Student: The target is the GPI inositol-deacylase PGAP1-like alpha/beta domain-containing protein from Chloracidobacterium.

Target sequence: MPSPIVIIAGHFLEWRAYAPLAQRLRAAPFRRRVWIAPIEPYHWWQSSGANFRPVIDVMAACIERVADETGETVTVIGHSAGGRLARKFLGEDDYCGRRYAGHRFVNTLACLGTPHHSWAAASSVSTRWANEHYPGAFFAPKIRYVSVTSRYIKGDRQGTLAERAAYAMYESLLAAPGDVWGDGIVPEPCMTLDGAEVIQLEGVYHLPVPLTTWYDAPQILPQWAANI

Starting nanobody, numbered sequentially along the chain: EVQLVESGGGLVKPGGSLRLSCAASGFTIRDASSAWFRQAPGKEREFVSAIDSYGRTGYVDSVKGRFTISRDNAKNSLYLQMNSLRAEDTAVYYCAAVVFDEARLLIAFYWGQGTLVTVSS

Predicted structure:
């Protein structure tokens, strides 16, 4: 029986936005046991700069409870910033007064559109901390790392409104011209993690919003979720 | 153009009250997750209170029972009612909001310029 899944929301997305993904993973053909960590927008507001404990503590409590109730290690699906924060949870170093050692509870970390890197001089404190303390697939092979990425739109400074918006987002993360492919928010190079398996999708937008294709779409889900 | 403009700061004695206002333009406050932050001299900016689009509220422990966040959708404004003020509440108070920008398909963050609250005898 496949391991239980815990889904971790991205920055300022609340857990209810992930209900469709959870429902489809529970249904045939996947038939997975799925929980969503109950992260709310105010947990993100209470987080600041270097301190994301208000969010990480919620995911830790959820993962630990699921592991305890099932007697199994879990598969973590981290969306966007949720994937990067999960890397902090896995480690043993003191993070803002707490040592999570989450690697004891996790067998797989699958990151959906996670910005693992920023090449900007103003790299976020959170991104730098995670990469300095736990570079790459730090707990491999004990923990299987999967980076799920997508080529949704190429940034174009002279293009449509969407292409120009993508260009600006990619440029800010790369500290370089944004005429590259990405998921609409995160440029492809920022989503790589050394030592992780890569599943590159096409046409999948970063956010689960109306009128876009997201990771939960019936034609997309089998491409990445079948082997986790 | 999105703007957040704070007002209502000033000098108040310990035990007094102030009501801060944050007028939003360029987006609908009802649809946003909004917050108040404060920054005392020589300290990092810290979370004070938040209200989400469903009206759910949260507070840092040091202000619970004394401060109340609210919004007025008709005036497109966010408020912070501060009662039983203490010297340690002295800070510049900032309004912030997070909004989904449908035109750009992204989550956008906005900050106000701040309003000074001084609590002194």
């Amino acid at each position: 029986m496949p391991s239980p899944i815990v889904i971790i929301a991205g920055h300022f997305l609340e857990w209810r936005a992930y209900a469709p993904l959870a429902q489809r993973l529970r249904a045939a053909p996947f038939r997975r046991r799925v929980w969503i960590a109950p992260i709310e927008p105010y947990h993100w507001w209470q987080s600041s700069g270097a301190n994301f404990r208000p969010v990480i503590d919620v995911m830790a409590a959820c993962i630990e409870r699921v592991a305890d109730e099932t007697g199994e290690t879990v598969t973590v699906i981290g969306h966007s910033a949720g994937g990067r924060l999960a890397r902090k949870f896995l480690g043993e170093d003191d993070y803002c007064g707490r040592r999570y050692a989450g690697h004891r509870f996790v067998n797989t970390l699958a990151c959906l559109g996670t910005p693992h890197h920023s090449w900007a001089a103003a790299s976020s404190v959170s991104t730098r901390w995670a990469n300095e303390h736990y570079p790459g697939a730090f707990f491999a092979p004990k923990i299987r790392y999967v980076s799920v990425t997508s080529r949704y739109i190429k940034g174009d400074r002279q293009g449509t409104l969407a292409e120009r918006a993508a260009y600006a987002m990619y440029e800010s993360l790369l500290a370089a011209p944004g005429d590259v492919w990405g998921d609409g928010i995160v440029p492809e190079p920022c989503m790589t993690l050394d030592g992780a398996e890569v599943i590159q999708l096409e046409g999948v937008y970063h956010l689960p919003v109306p009128l876009t294709t997201w990771y939960d779409a019936p034609q997309i889900l089998p491409q990445w979720a079948a082997n986790i | 153009e999105v703007q957040l403009v704070e007002s209502g700061g000033g000098l108040v004695k310990p035990g007094g009250s102030l009501r801060l206002s944050c007028a939003a333009s360029g987006f609908t406050i009802r649809d946003a997750s909004s917050a108040w932050f404060r920054q005392a001299p020589g300290k990092e900016r810290e979370f004070v209170s938040a209200i989400d689009s469903y009206g759910r509220t949260g507070y840092v422990d040091s202000v619970k029972g004394r401060f109340t966040i609210s919004r007025d959708n008709a005036k497109n404004s966010l408020y912070l009612q501060m009662n039983s003020l203490r010297a340690e509440d002295t800070a510049v108070y900032y309004c912030a909001a997070v909004v989904f920008d449908e035109a750009r398909l992204l989550i956008a963050f906005y900050w106000g310029q701040g309003t000074l609250v001084t609590v002194s005898s």

Tutor: All the structures and outcomes here are computed predictions of the binding interface, not measurements.

Student: What does A96I, in the binder's CDR3, do?

Tutor: It scores below the starting design, our first reference. The binder's A96 rests against the target's W45, and with isoleucine there the nanobody has no reliable placement. Alanine's single methyl group probably leaves room for the tryptophan ring that a branched side chain takes away.

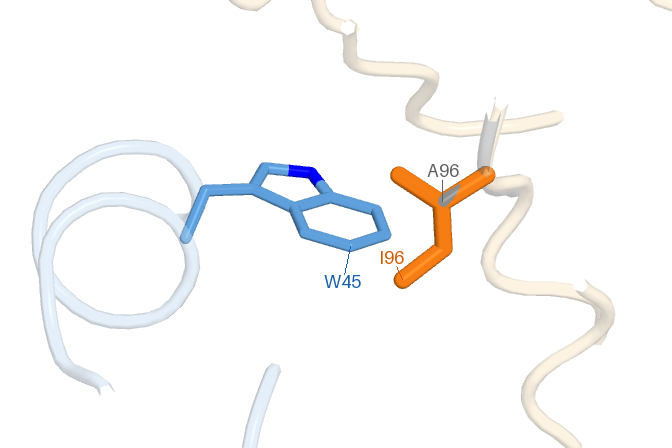
A96I laid onto the reference pose, with the old side chain in gray, the new one in orange and the target's W45 in blue. Only one of the repeated predictions is pictured each time, with dashes for its possible hydrogen bonds; some don't hold up in repeat predictions, and the text doesn't count them.

Student: And L105E, further along CDR3?

Tutor: This variant ranks lower than the reference. L105 lies against the target's Y205 and also hydrogen-bonds to it through the backbone. Glutamate could in principle keep a backbone bond, yet the complex becomes uncertain, which suggests that the nonpolar side chain matters too.

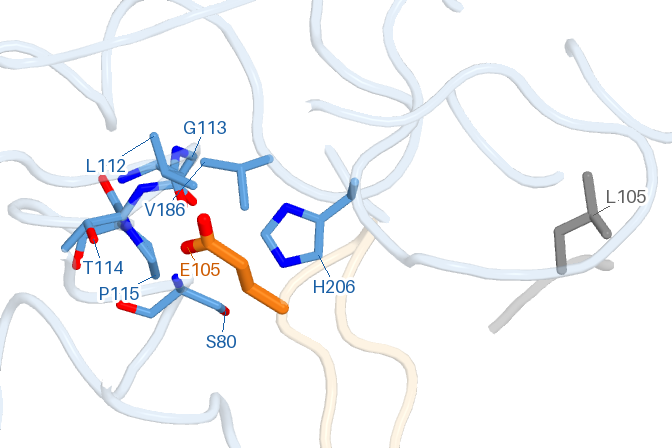
L105E laid onto the reference pose, with target residues including S80, V186 and H206.

Student: How does S33T in CDR1 fare?

Tutor: It is expected to hurt. S33 touches the target's P41 and hydrogen-bonds to its W45. Threonine keeps the hydroxyl and adds only a methyl group, but no dependable binding arrangement emerges. The space may be too tight for a branch so near the backbone.

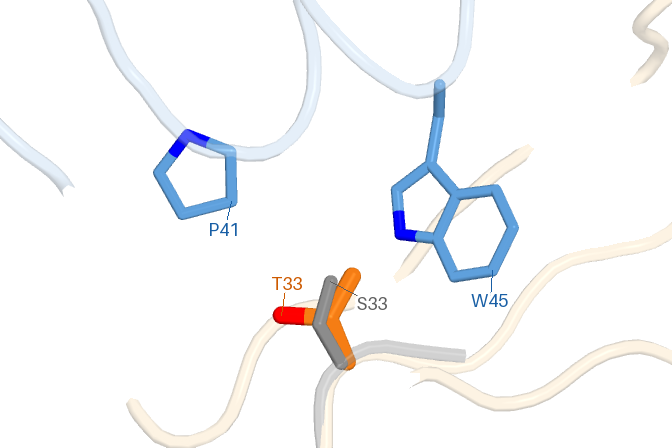
S33T laid onto the reference pose, beside the target's P41 and W45.

Student: What about I107V in CDR3?

Tutor: Predicted affinity decreases. I107 makes hydrophobic contact with the target's L13 and L207. Valine is one carbon smaller and may not reach as well, though this variant's position is too uncertain to show which contacts survive.

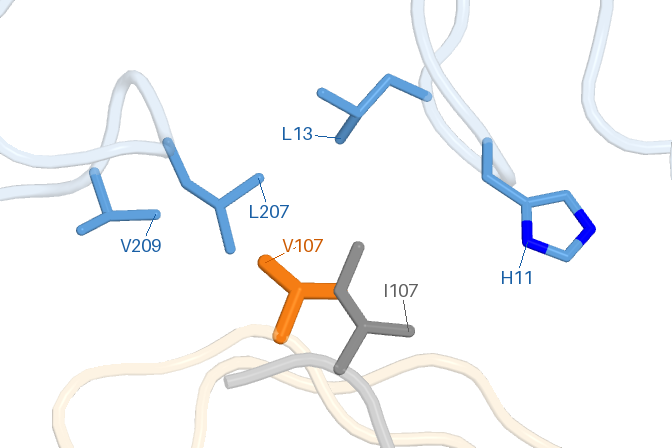
I107V with the target's H11, L13, L207 and V209.

Student: What happens with F109Y, near the end of CDR3?

Tutor: It scores below the reference. F109 sits against the target's H11 and F12, whereas the tyrosine variant has no well-defined docking. The only addition is a hydroxyl, so a polar tip may be unwelcome here.

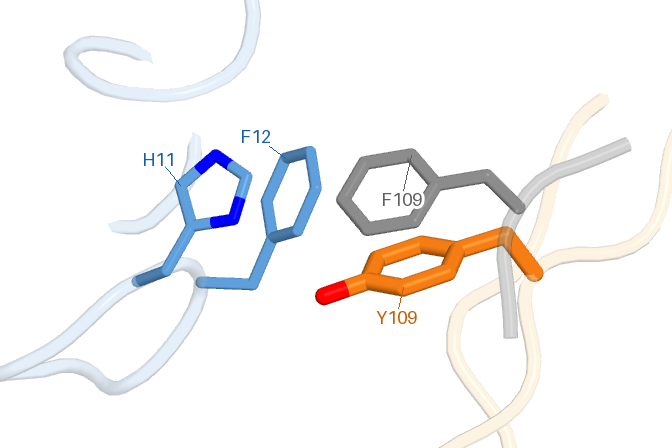
F109Y beside the target's H11 and F12.

Student: And I107L, back at binder position 107?

Tutor: It ranks far higher and becomes the reference. Where isoleucine meets the target's L13 and L207, leucine settles against its F12. The binder's R104 also loses contact with the target's A165. Leucine has the same size as isoleucine but branches one carbon further out than either isoleucine or valine, so shape probably decides how well this position fits.

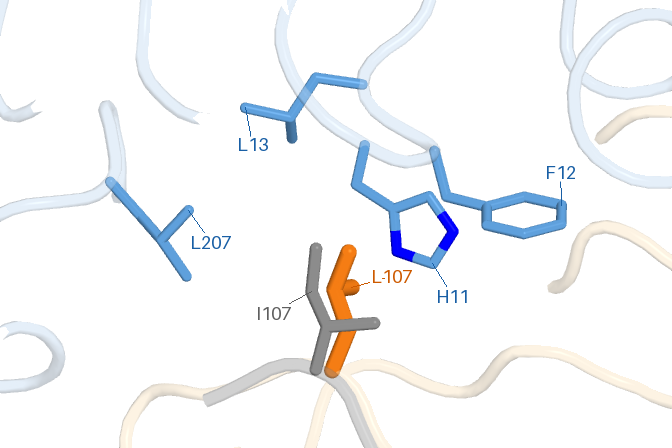
I107L among the target's H11, F12, L13 and L207.

Student: What does Y54H+A103R do on top of that?

Tutor: The pair is predicted to be advantageous, and both replacements are carried forward. In CDR2, position 54 only grazes the target's E14 as either tyrosine or histidine. In CDR3, position 103 has no lasting target contact before or after. Meanwhile, the binder's S33 loses its contact with the target's P41. These contacts don't explain the gain, and neither replacement can be credited alone.

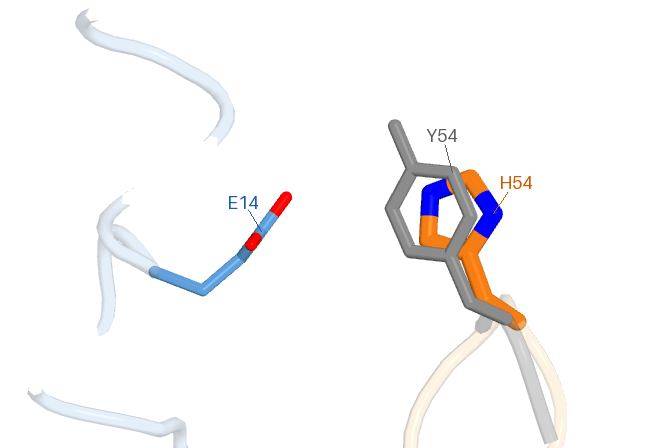
Y54H near the target's E14.

Student: How does S33I compare with this reference?

Tutor: It scores far below. Isoleucine lacks the hydroxyl of S33, the residue that hydrogen-bonds to the target's W45, and the nanobody can no longer be placed with confidence. As with threonine, added bulk is a plausible cause, now joined by the loss of polarity.

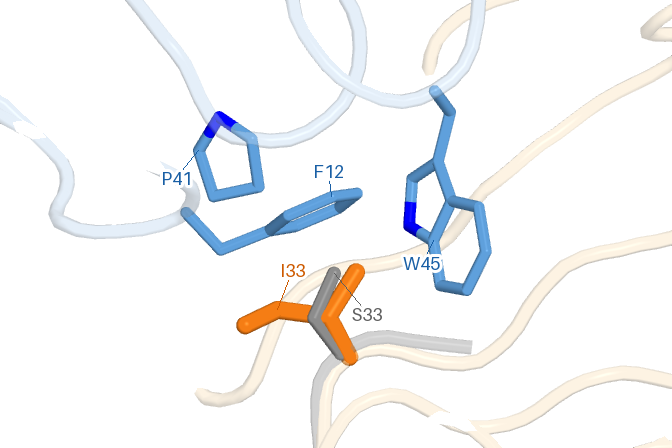
S33I laid onto the reference pose, with the target's F12, P41 and W45.

Student: What about R56W+L105W, with a tryptophan in both CDR2 and CDR3?

Tutor: Predicted affinity decreases sharply. In the reference, R56 forms salt bridges with the target's E14 and E40 while pressing against its like-charged R16, and L105 holds the target's Y205. The variant yields no trustworthy complex. Either large ring could be hard to accommodate, but their effects can't be separated.

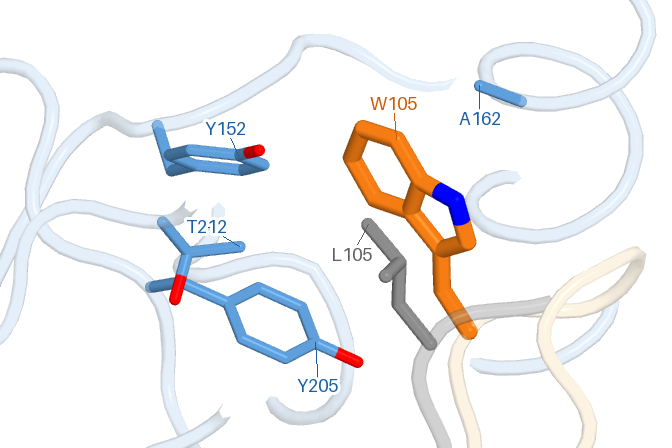
L105W with the target's Y152, A162, Y205 and T212.

Student: And L105R by itself?

Tutor: It ranks far lower. Leucine's packing and backbone bond with the target's Y205 give way to an unresolved binding mode. Since glutamate and arginine both hurt, the likely problem is putting either charge where a compact nonpolar group covers the tyrosine.

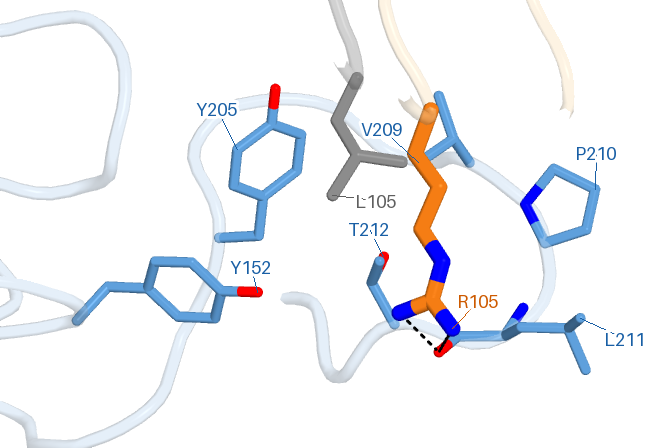
L105R with target residues including Y205, V209 and P210.

Student: What comes of A50L+A97V?

Tutor: It is predicted to be very damaging. A50, in CDR2, nestles against the target's Y42 and W45, while A97, in CDR3, only brushes W45. With both enlarged, the prediction settles on no clear arrangement. Leucine crowding the aromatic rings is a reasonable guess, although valine may contribute.

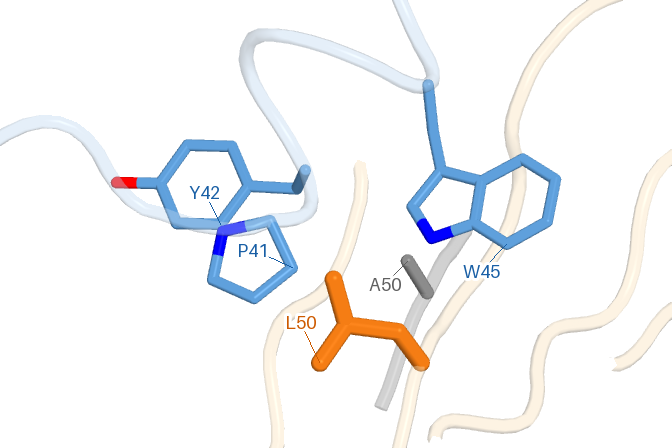
A50L beside the target's P41, Y42 and W45.

Student: How does F109R do?

Tutor: It scores below the reference. Arginine leaves the target's H11 and F12 and leans on W45 instead. Elsewhere, the binder's L107 gains contact with the target's L13, and the binder's A50 loses the target's Y42. The new contacts apparently don't make up for the old, and together with the tyrosine result this points to a preference for a plain nonpolar ring.

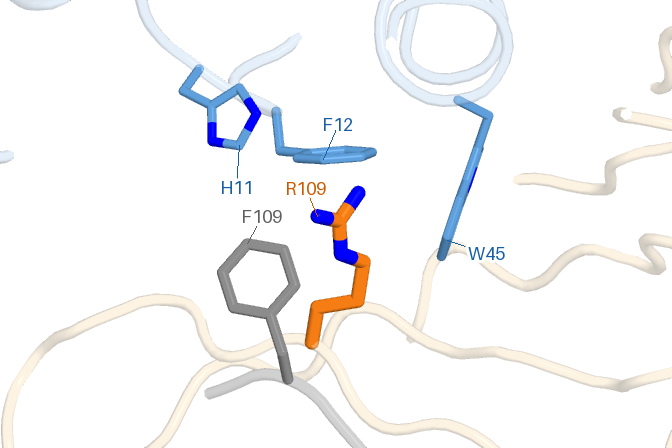
F109R with the target's H11, F12 and W45.

Student: What about L106E in CDR3?

Tutor: It is expected to hurt a great deal. L106 lies against the target's M169 and I185, while glutamate only skims those two, Y205 and L207. This surface is largely hydrophobic, so the replacement probably sacrifices packing and brings in a charge with no partner.

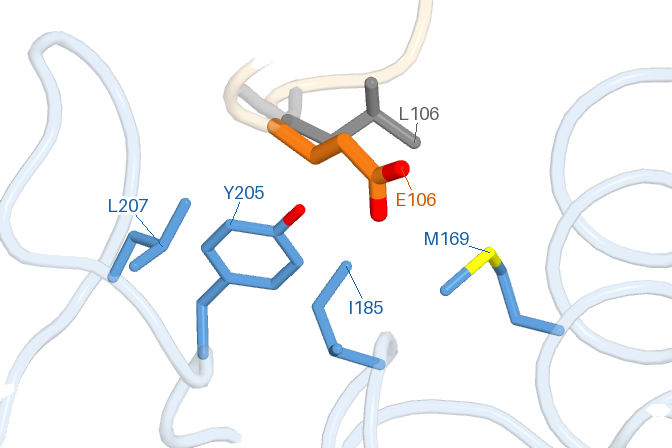
L106E with the target's M169, I185, Y205 and L207.

Student: And T57Q in CDR2?

Tutor: It is predicted to be tolerated, ranking about level with the reference, which keeps T57. Threonine makes only glancing contact with the target's Y42, and glutamine makes no persistent contact at all. Exchanging polar side chains at the edge of the interface seems to matter little here.

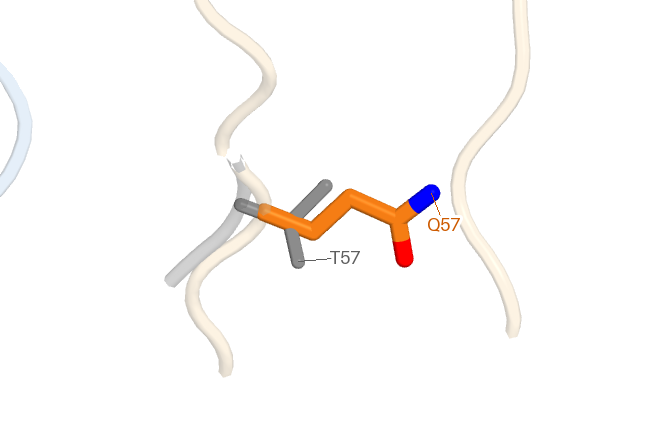
T57Q, with no target residue close enough to be drawn.

Student: What does R56S, next door, do?

Tutor: Predicted affinity increases, and this variant becomes the reference. Serine gives up the salt bridges to the target's E14 and E40, but it also ends the close approach to the positive R16 and rests against the target's Y42. The binder's D52 now touches Y42 and hydrogen-bonds to its backbone, and S33 regains the target's P41. In exchange, the binder's L106 and F109 lose the target's I185 and H11, respectively. Less repulsion and a closer fit of CDR2 plausibly outweigh the losses.

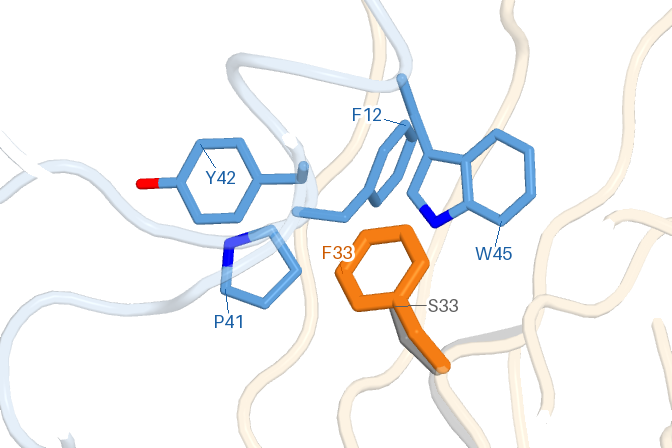
S33F laid onto the reference pose, with the target's F12, P41, Y42 and W45.

Student: Where does S33F fit in?

Tutor: It comes just before R56S, on the reference that still carries R56, and it ranks far lower. Serine's hydrogen bond to the target's W45 gives way to a complex with no credible placement. Threonine, isoleucine and phenylalanine all hurt here, which suggests room for only a small side chain. S33 therefore stays, and R56S is the replacement carried forward.

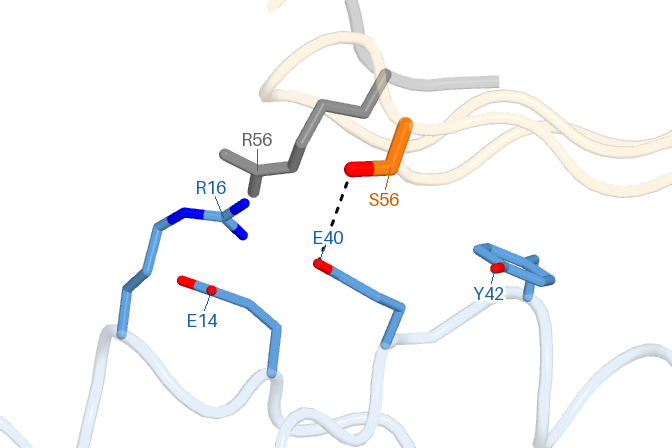
R56S with the target's E14, R16, E40 and Y42.

Student: With R56S in place, how does Y59S+V98N fare?

Tutor: It scores far below the reference. Y59, in CDR2, hardly reaches the target's Q46, whereas V98, in CDR3, contacts both F12 and W45 of the target. The variant's docking is uncertain. A polar amide beside those aromatic rings is a likely cost, but losing the tyrosine could matter as well.

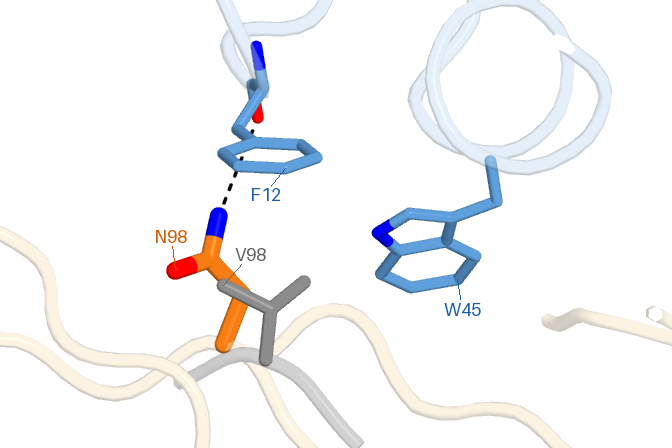
V98N beside the target's F12 and W45.

Student: Which design ranks highest overall?

Tutor: The one carrying Y54H+R56S+A103R+I107L, which scores far above the start and has a confidently predicted interface.

Its sequence is: EVQLVESGGGLVKPGGSLRLSCAASGFTIRDASSAWFRQAPGKEREFVSAIDSHGSTGYVDSVKGRFTISRDNAKNSLYLQMNSLRAEDTAVYYCAAVVFDERRLLLAFYWGQGTLVTVSS

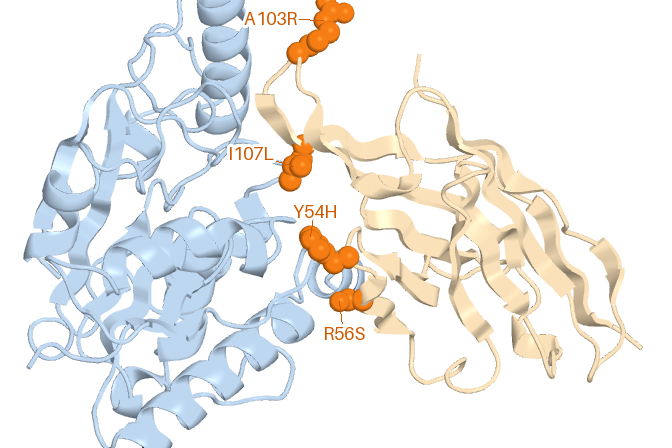
The whole final complex, with the target in pale blue, the binder in pale orange and the side chains that differ from the start as orange spheres.

Student: So what does this target want from a binder?

Tutor: The predictions favor a close, mostly nonpolar pocket around the target's W45, formed by the binder's S33, A35, A50, A96 and V98 with framework residues F37 and F47. Position 33 does best as a small, hydrogen-bonding serine, and 96 as alanine. Keeping 50 small and 98 hydrophobic also looks sensible, though that evidence comes from paired replacements.

In CDR3, they favor hydrophobic side chains of particular shapes: leucine at 105 against the target's Y205, leucine at 107 against its F12 and L13, and phenylalanine at 109 against F12. The binder's F100 covers the target's V209 but is never varied. Leucine is much preferred to glutamate at 106, although it is not among the final design's steady contacts.

In CDR2, serine at 56 is favored over arginine, joining D52 against the target's Y42, while 57 accepts glutamine. H54, which ends up against the target's R16, and R103 are supported only as a pair. The changes expected to hurt are extra bulk around W45, a charge at 105, 106 or 109, a hydroxyl on the ring at 109, and branching next to the backbone at 107.